Q: A phenylalanine sits on a strand of the target, Abitram from Dictyostelium discoideum, in a patch rich in charged side chains. What does a nanobody need to bind there?

The target sequence is: MRTLIERYYSQYYFIDTTITDPNLTEDQYVNQHTNELAVIGVAPSHPVLQQEISKIEFKENAINNEVSGVRKTGGFKLQSNTILCVITCSNGKEYFLRSCIKGKLLEINKELINNPSLLKTNHATSGFLAIVEPMIKDKFMENPGLIKFEEYHKLRNIPIQKGPVFLKDNTNDED

The starting nanobody is: EVQLVESGGGLVQPGGSLRLSCAASGFTFSEYWMYWVRQAPGKGLEWVSYISPRGGYTKYPDSVKGRFTISRDNAKNTLYLQMNSLRPEDTAVYYCAKGTDSFEFTYGSYDMDVRGQGTLVTVSS

Here is the predicted structure of the unmutated complex.
């Protein structure tokens, strides 16, 4: 039985590296829903998951996107490297999270402002960063900087965990 | 008017150290990314390091990583570059540059404002 993410999302990862620095692990996930919208968040490899987060700050225009920008209705335009937020850790270290794809910003996760720990405890679920309407929807791998789920896990040497193994009786086999 | 004044260059032997300074004025220094870039004789500009507005994020290319350290003192509006284990290939004119603020949605991070005259670093025996 496949998880809900496996049923409704195609999973990609944004590797924010130059060609010359393959060891940068400030990776983000990009989960494209079957409705074509993308959910952006922090990948398991990201060093911020090992830090104590002091605060998460979004640009004011991102917080007030729909209210302050009637003329901007239909999406605030993003490049793949557009910075969406700054994470400040208790030791003073900073991390910058990005759009990962070119498109229109539909929503930021405002819960991160009041509860930054969600980024760590629920990074793949309620701790997502933003929802983006991608410019490139059909040939999604044409978005620069993306790699697929299997390639990411091989690159970062992270084991792929499958869903529960079906251990039912011998009269009902599920594939 | 934005002013960036580099200092601290000079002649040094291989393996030596120098500390460069950049005095900034004409803008709210603590709100901007800052860069060190260099230009070797007959070559284009090369990015050497950058630092976030509050100083919590730094980045270096492999050519200088582990040898150079960028820092800033926002109370003094000053950017620094500590250069250790200097090599002849580090010979260049070094410039500081003003970048974007930390809250821009569009990361045009290649939009560096190089304004100073630079400071010459010569590494030779």

A: Every structure and binding outcome here comes from computation, not measurement. The starting nanobody, our first working design, has no reliable predicted pose. Residues are numbered sequentially along each chain, not by an antibody scheme.

Q: After mutating nanobody tyrosine 50 to glutamate and phenylalanines 103 and 105 to tyrosine, does predicted binding go down?

A: No, it stays equally poor. An acid in CDR2 and extra hydroxyls in CDR3 yield no dependable pose, so the mutant is dropped.

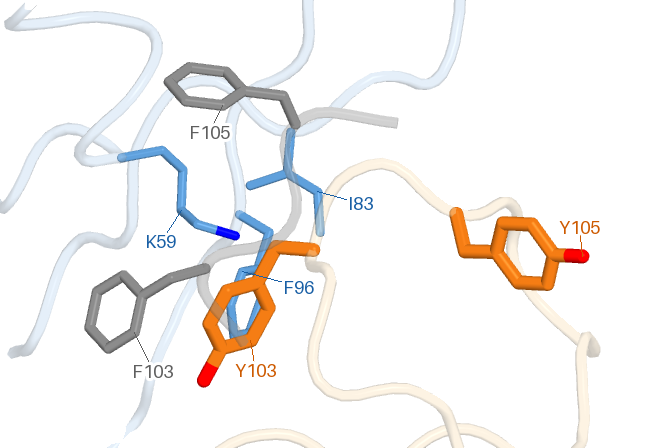
Phenylalanines 103 and 105 to tyrosine near target Lys59, Ile83 and Phe96, with the old binder overlaid on the new pose, old side chains gray, new ones orange and target residues blue. Throughout, dashed lines are the polar contacts of just the one model drawn; the text follows the consensus of the predictions, so the two can differ.

Q: Is the mutant with tryptophan 33 to tyrosine and tyrosine 50 to glutamate predicted to bind more tightly?

A: No, just as poorly. Pairing the acid with a smaller CDR1 aromatic leaves the placement uncertain, and the starting sequence stays.

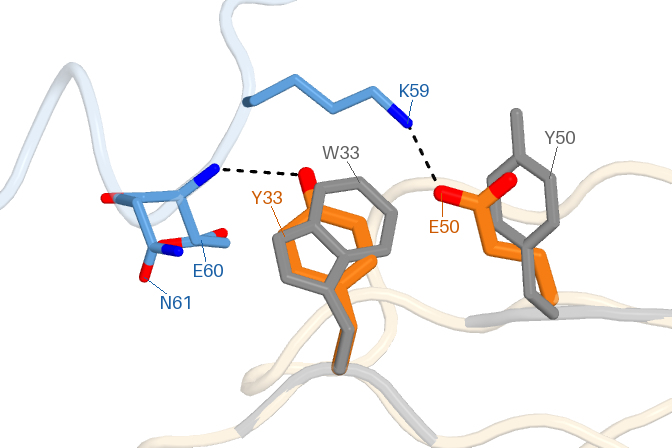
Tryptophan 33 to tyrosine and tyrosine 50 to glutamate, overlaid near target Lys59, Glu60 and Asn61.

Q: Should serine 102 to lysine count as a predicted gain of binding?

A: No, it is neutral. A positive charge in CDR3 produces no trustworthy interface and is not kept.

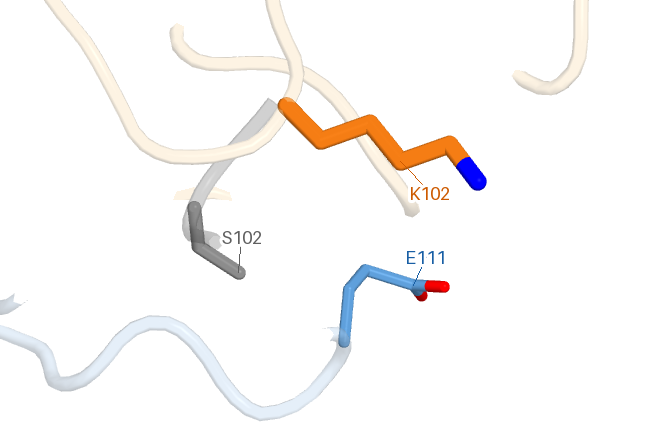
Serine 102 to lysine, overlaid near target Glu111.

Q: With glutamate 31 to asparagine and tyrosine 50 to glutamate, does modelled binding fall?

A: No, it stays at the same poor level. Removing an acid from CDR1 while adding one to CDR2 settles no pose, so the working design is unchanged.

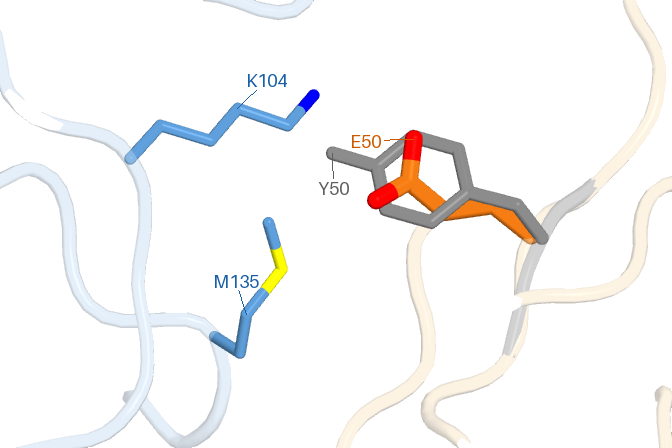
Tyrosine 50 to glutamate, overlaid near target Lys104 and Met135.

Q: Does tyrosine 50 to glutamate with lysine 59 to arginine give tighter binding than the working design?

A: Yes, tighter by prediction, and both CDR2 mutations carry forward. A pose emerges in which binder Arg59 forms a salt bridge with target Asp16, hydrogen-bonds to Thr18 and rests against Ile19. Arginine's broad, charged tip plausibly suits an acid beside a hydroxyl. Binder Glu50 makes no lasting contact and does not rescue the earlier mutants, but Arg59 is never tried alone, so the credit stays shared.

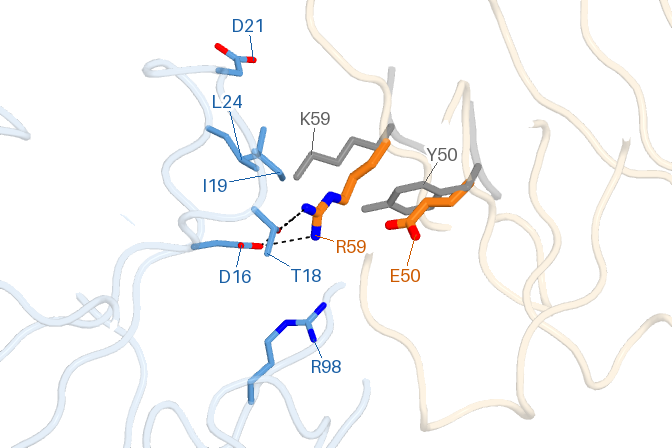
Lysine 59 to arginine and tyrosine 50 to glutamate, with target Asp16, Thr18 and Ile19.

Q: Is there a gain from combining arginine 59 to lysine, glutamate 104 to tryptophan, phenylalanine 105 to serine, threonine 106 to tyrosine and tyrosine 110 to alanine?

A: Yes, predicted binding improves, making this the working design. The pose shifts. In CDR3, Glu104 only grazes target Lys59 and Ile83, whereas Trp104 lies against both, plus Glu57, Phe58, Cys85 and Val86. A large ring probably covers this partly nonpolar surface better than an acid can.

Binder Tyr106 exchanges threonine's faint touch on target Asn81 for packing and a backbone hydrogen bond with Arg98, and binder Phe103 leaves target Lys59 for Phe96. Meanwhile, binder Lys59 merely brushes target Ile19, position 105 loses target Ile83, and position 110 still has no stable partner. No single mutation can claim the gain.

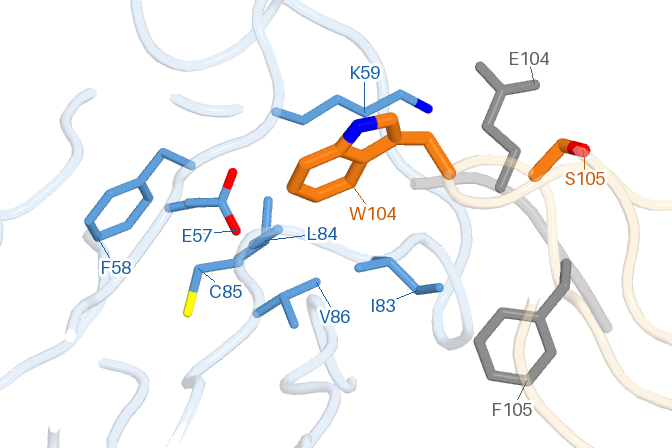
Glutamate 104 to tryptophan and phenylalanine 105 to serine, with target Glu57, Phe58, Lys59, Ile83 and Val86.

Q: After tryptophan 104 to leucine and alanine 110 to tyrosine, does binding go down?

A: Yes, predicted binding drops sharply, and the mutant is discarded. No reliable pose remains. Leucine may be too small to span target Glu57, Lys59 and Val86 as tryptophan does, though the restored bulk at binder position 110 could also matter.

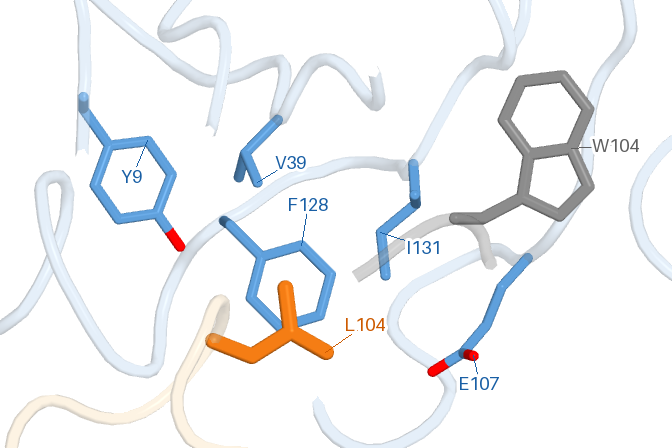
Tryptophan 104 to leucine, overlaid near target Tyr9, Val39 and Phe128.

Q: Does the mutant with tryptophan 104 to glutamate, tyrosine 106 to aspartate and alanine 110 to tyrosine bind more tightly?

A: No, far less tightly in the model, so the working design stands. Acids replace the rings lying on the target's Val86 patch and Arg98, and the pose becomes uncertain. Lost packing and repulsion from target Glu57 are plausible causes, but Tyr110 again clouds the comparison.

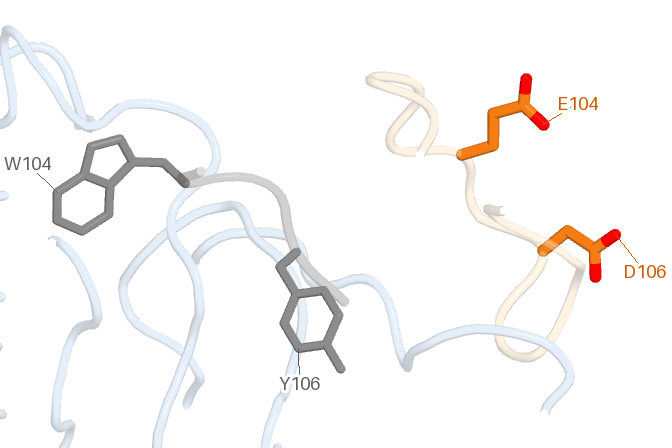
Tryptophan 104 to glutamate and tyrosine 106 to aspartate, overlaid with no target residue close enough to draw.

Q: Should tryptophan 33 to leucine with tyrosine 107 to histidine be considered a gain?

A: Yes, it gains predicted binding, and both are kept. Leu33 in CDR1 preserves tryptophan's contact with target Phe96. His107 in CDR3 meets target Phe76, giving up tyrosine's contacts with Asn81 and Thr82.

As the pose shifts, binder Arg54 goes from simply touching target Glu94 to forming a salt bridge, and binder Phe103 gains packing and a backbone hydrogen bond with target Lys59. Binder Trp104 loses target Phe58 and Ile83. The smaller side chains may let the loops settle better, though their effects cannot be separated.

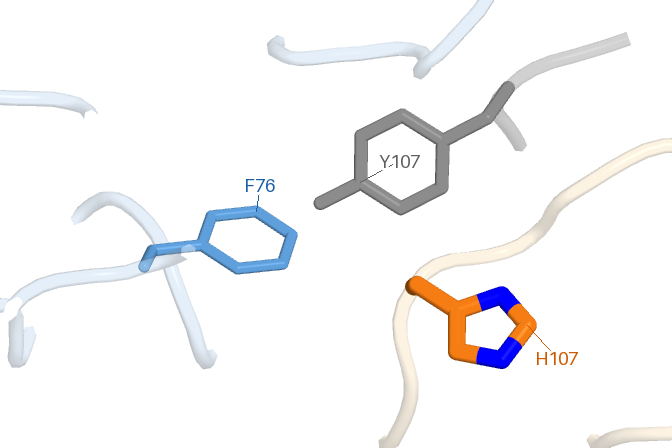
Tyrosine 107 to histidine, overlaid near target Phe76.

Q: Does binding decline after phenylalanine 103 to tryptophan?

A: Yes, the predicted loss is large, so phenylalanine stays. This CDR3 ring sits among target Lys59, Ile83, Val86 and Phe96, and enlarging it is enough to leave no credible pose. The space is probably too snug for tryptophan.

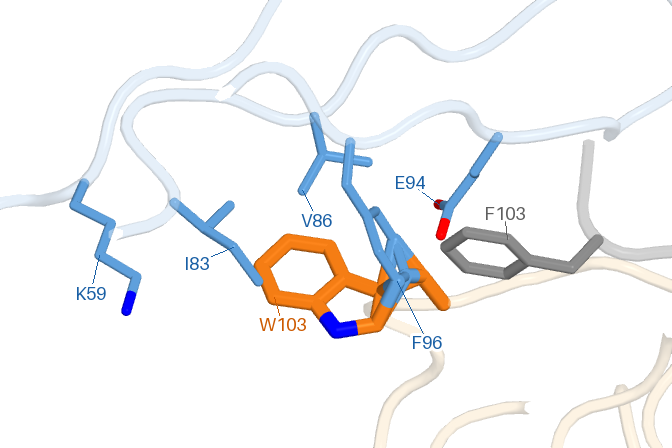
Phenylalanine 103 to tryptophan, overlaid near target Lys59, Ile83, Val86 and Phe96.

Q: Is binding tighter with tyrosine 57 to leucine, tyrosine 106 to glutamine and histidine 107 to valine?

A: No, it is predicted to be much weaker, and none is kept. In the working design, Tyr57 of CDR2 leans on target Glu94 and Phe96, Tyr106 skims target Lys59, and His107 meets target Phe76. The mutant cannot be placed reliably. Losing flat ring surfaces may explain this, but which matters most is unresolved.

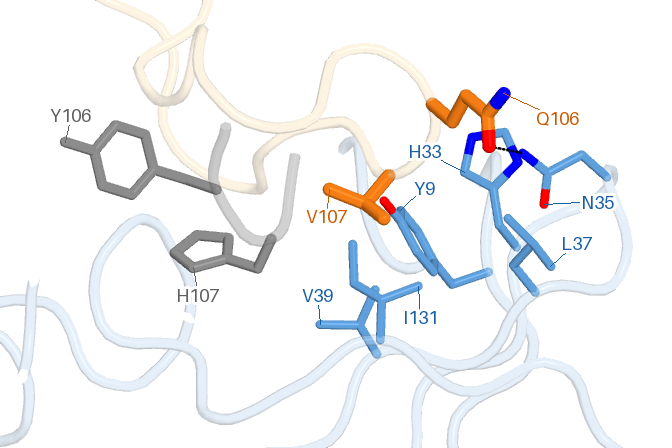
Histidine 107 to valine and tyrosine 106 to glutamine, overlaid near target Tyr9, His33 and Leu37.

Q: Is lysine 65 to tyrosine a gain-of-binding mutation?

A: Yes, computed binding improves, and Tyr65 joins the working design. This framework position touches target Leu24 with either side chain, while binder Tyr57 gains a hydrogen bond and packing with target Glu26. An uncharged ring may suit the leucine better and help CDR2 sit closer.

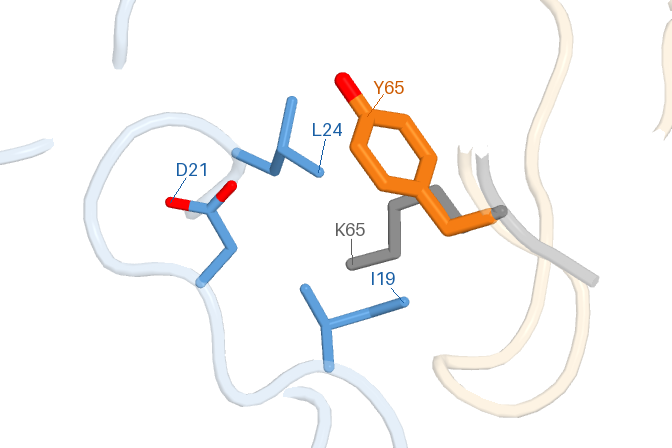
Lysine 65 to tyrosine, with target Ile19, Asp21 and Leu24.

Q: After histidine 107 to tyrosine, does binding go down?

A: No, predicted binding stays about level, and histidine remains. His107 now only brushes target Asn61 and Phe76. Tyrosine hydrogen-bonds to the backbone of target Asn61 and Ala62 and also reaches Gly75 and Thr82. Binder Tyr65 trades target Leu24 for Asp21, Trp104 gains a backbone hydrogen bond with target Glu60, and Phe103 loses its packing against target Lys59. The added contacts suggest a gain, so they do not explain the tie.

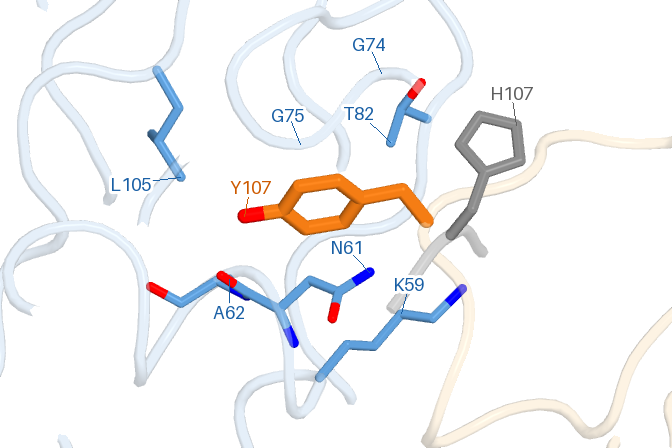
Histidine 107 to tyrosine, with target Asn61, Ala62, Gly75 and Thr82.

Q: Does the mutant with leucine 33 to tryptophan and serine 102 to phenylalanine bind more tightly than the working design?

A: No, it is expected to bind far less tightly and is dropped. Beforehand, binder Leu33 touches target Phe96 and Ser102 has no steady partner. Afterward, there is no dependable pose. Trp33 also contacts Phe96 in an earlier working design, so Phe102 may be disturbing CDR3, or tryptophan may no longer fit the shifted pose.

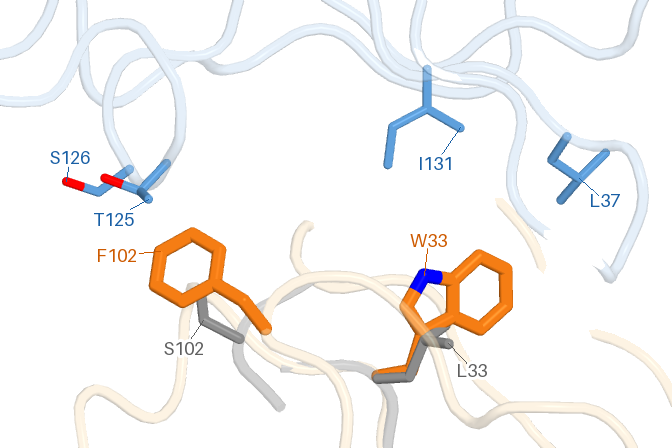
Leucine 33 to tryptophan and serine 102 to phenylalanine, overlaid near target Leu37, Thr125 and Ile131.

Q: Which design comes out best overall?

A: The working design that adds Tyr65, which also carries Leu33, Glu50, Trp104, Ser105, Tyr106, His107 and Ala110. It is predicted to bind far better than the start, with moderate confidence in its interface.

Its sequence is: EVQLVESGGGLVQPGGSLRLSCAASGFTFSEYLMYWVRQAPGKGLEWVSEISPRGGYTKYPDSVYGRFTISRDNAKNTLYLQMNSLRPEDTAVYYCAKGTDSFWSYHGSADMDVRGQGTLVTVSS

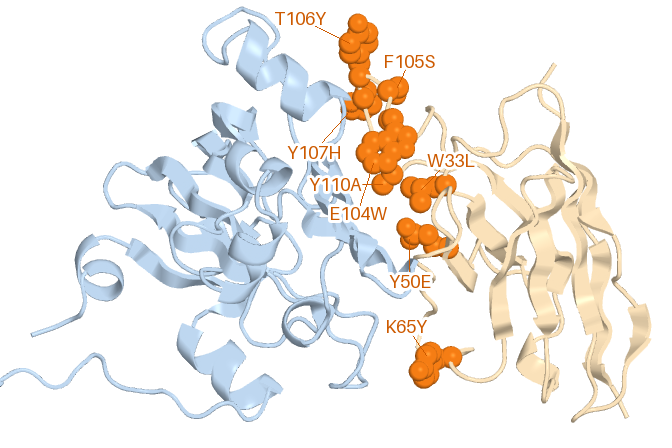
The final complex, with the target pale blue, the binder pale orange and side chains that differ from the start as orange spheres.

Q: What does this target want from a binder?

A: The predictions favor surrounding target Phe96 with nonpolar surfaces, here from binder Leu33, Tyr57 and Phe103. Position 103 suits a phenylalanine-sized ring that also reaches target Ile83 and Val86, while 104 appears to want a broad aromatic across target Glu57, Lys59 and Val86.

Around that core, they favor complementary polar groups. Binder Arg54 pairs with target Glu57 and Glu94, and binder Lys59 with target Asp16, although they lie near the positive target residues Lys55 and Arg98, respectively. Binder Ser52 and the Gly56 backbone hydrogen-bond to target Glu94. At the edges, binder Tyr65 rests on target Leu24, and binder Tyr106 on target Asn61.

They disfavor tryptophan at 103 and, less certainly because those mutations come in groups, removing the rings at 57, 104, 106 and 107 or adding bulk at 33, 102 and 110. Extra contacts alone, as at 107, need not improve predicted binding.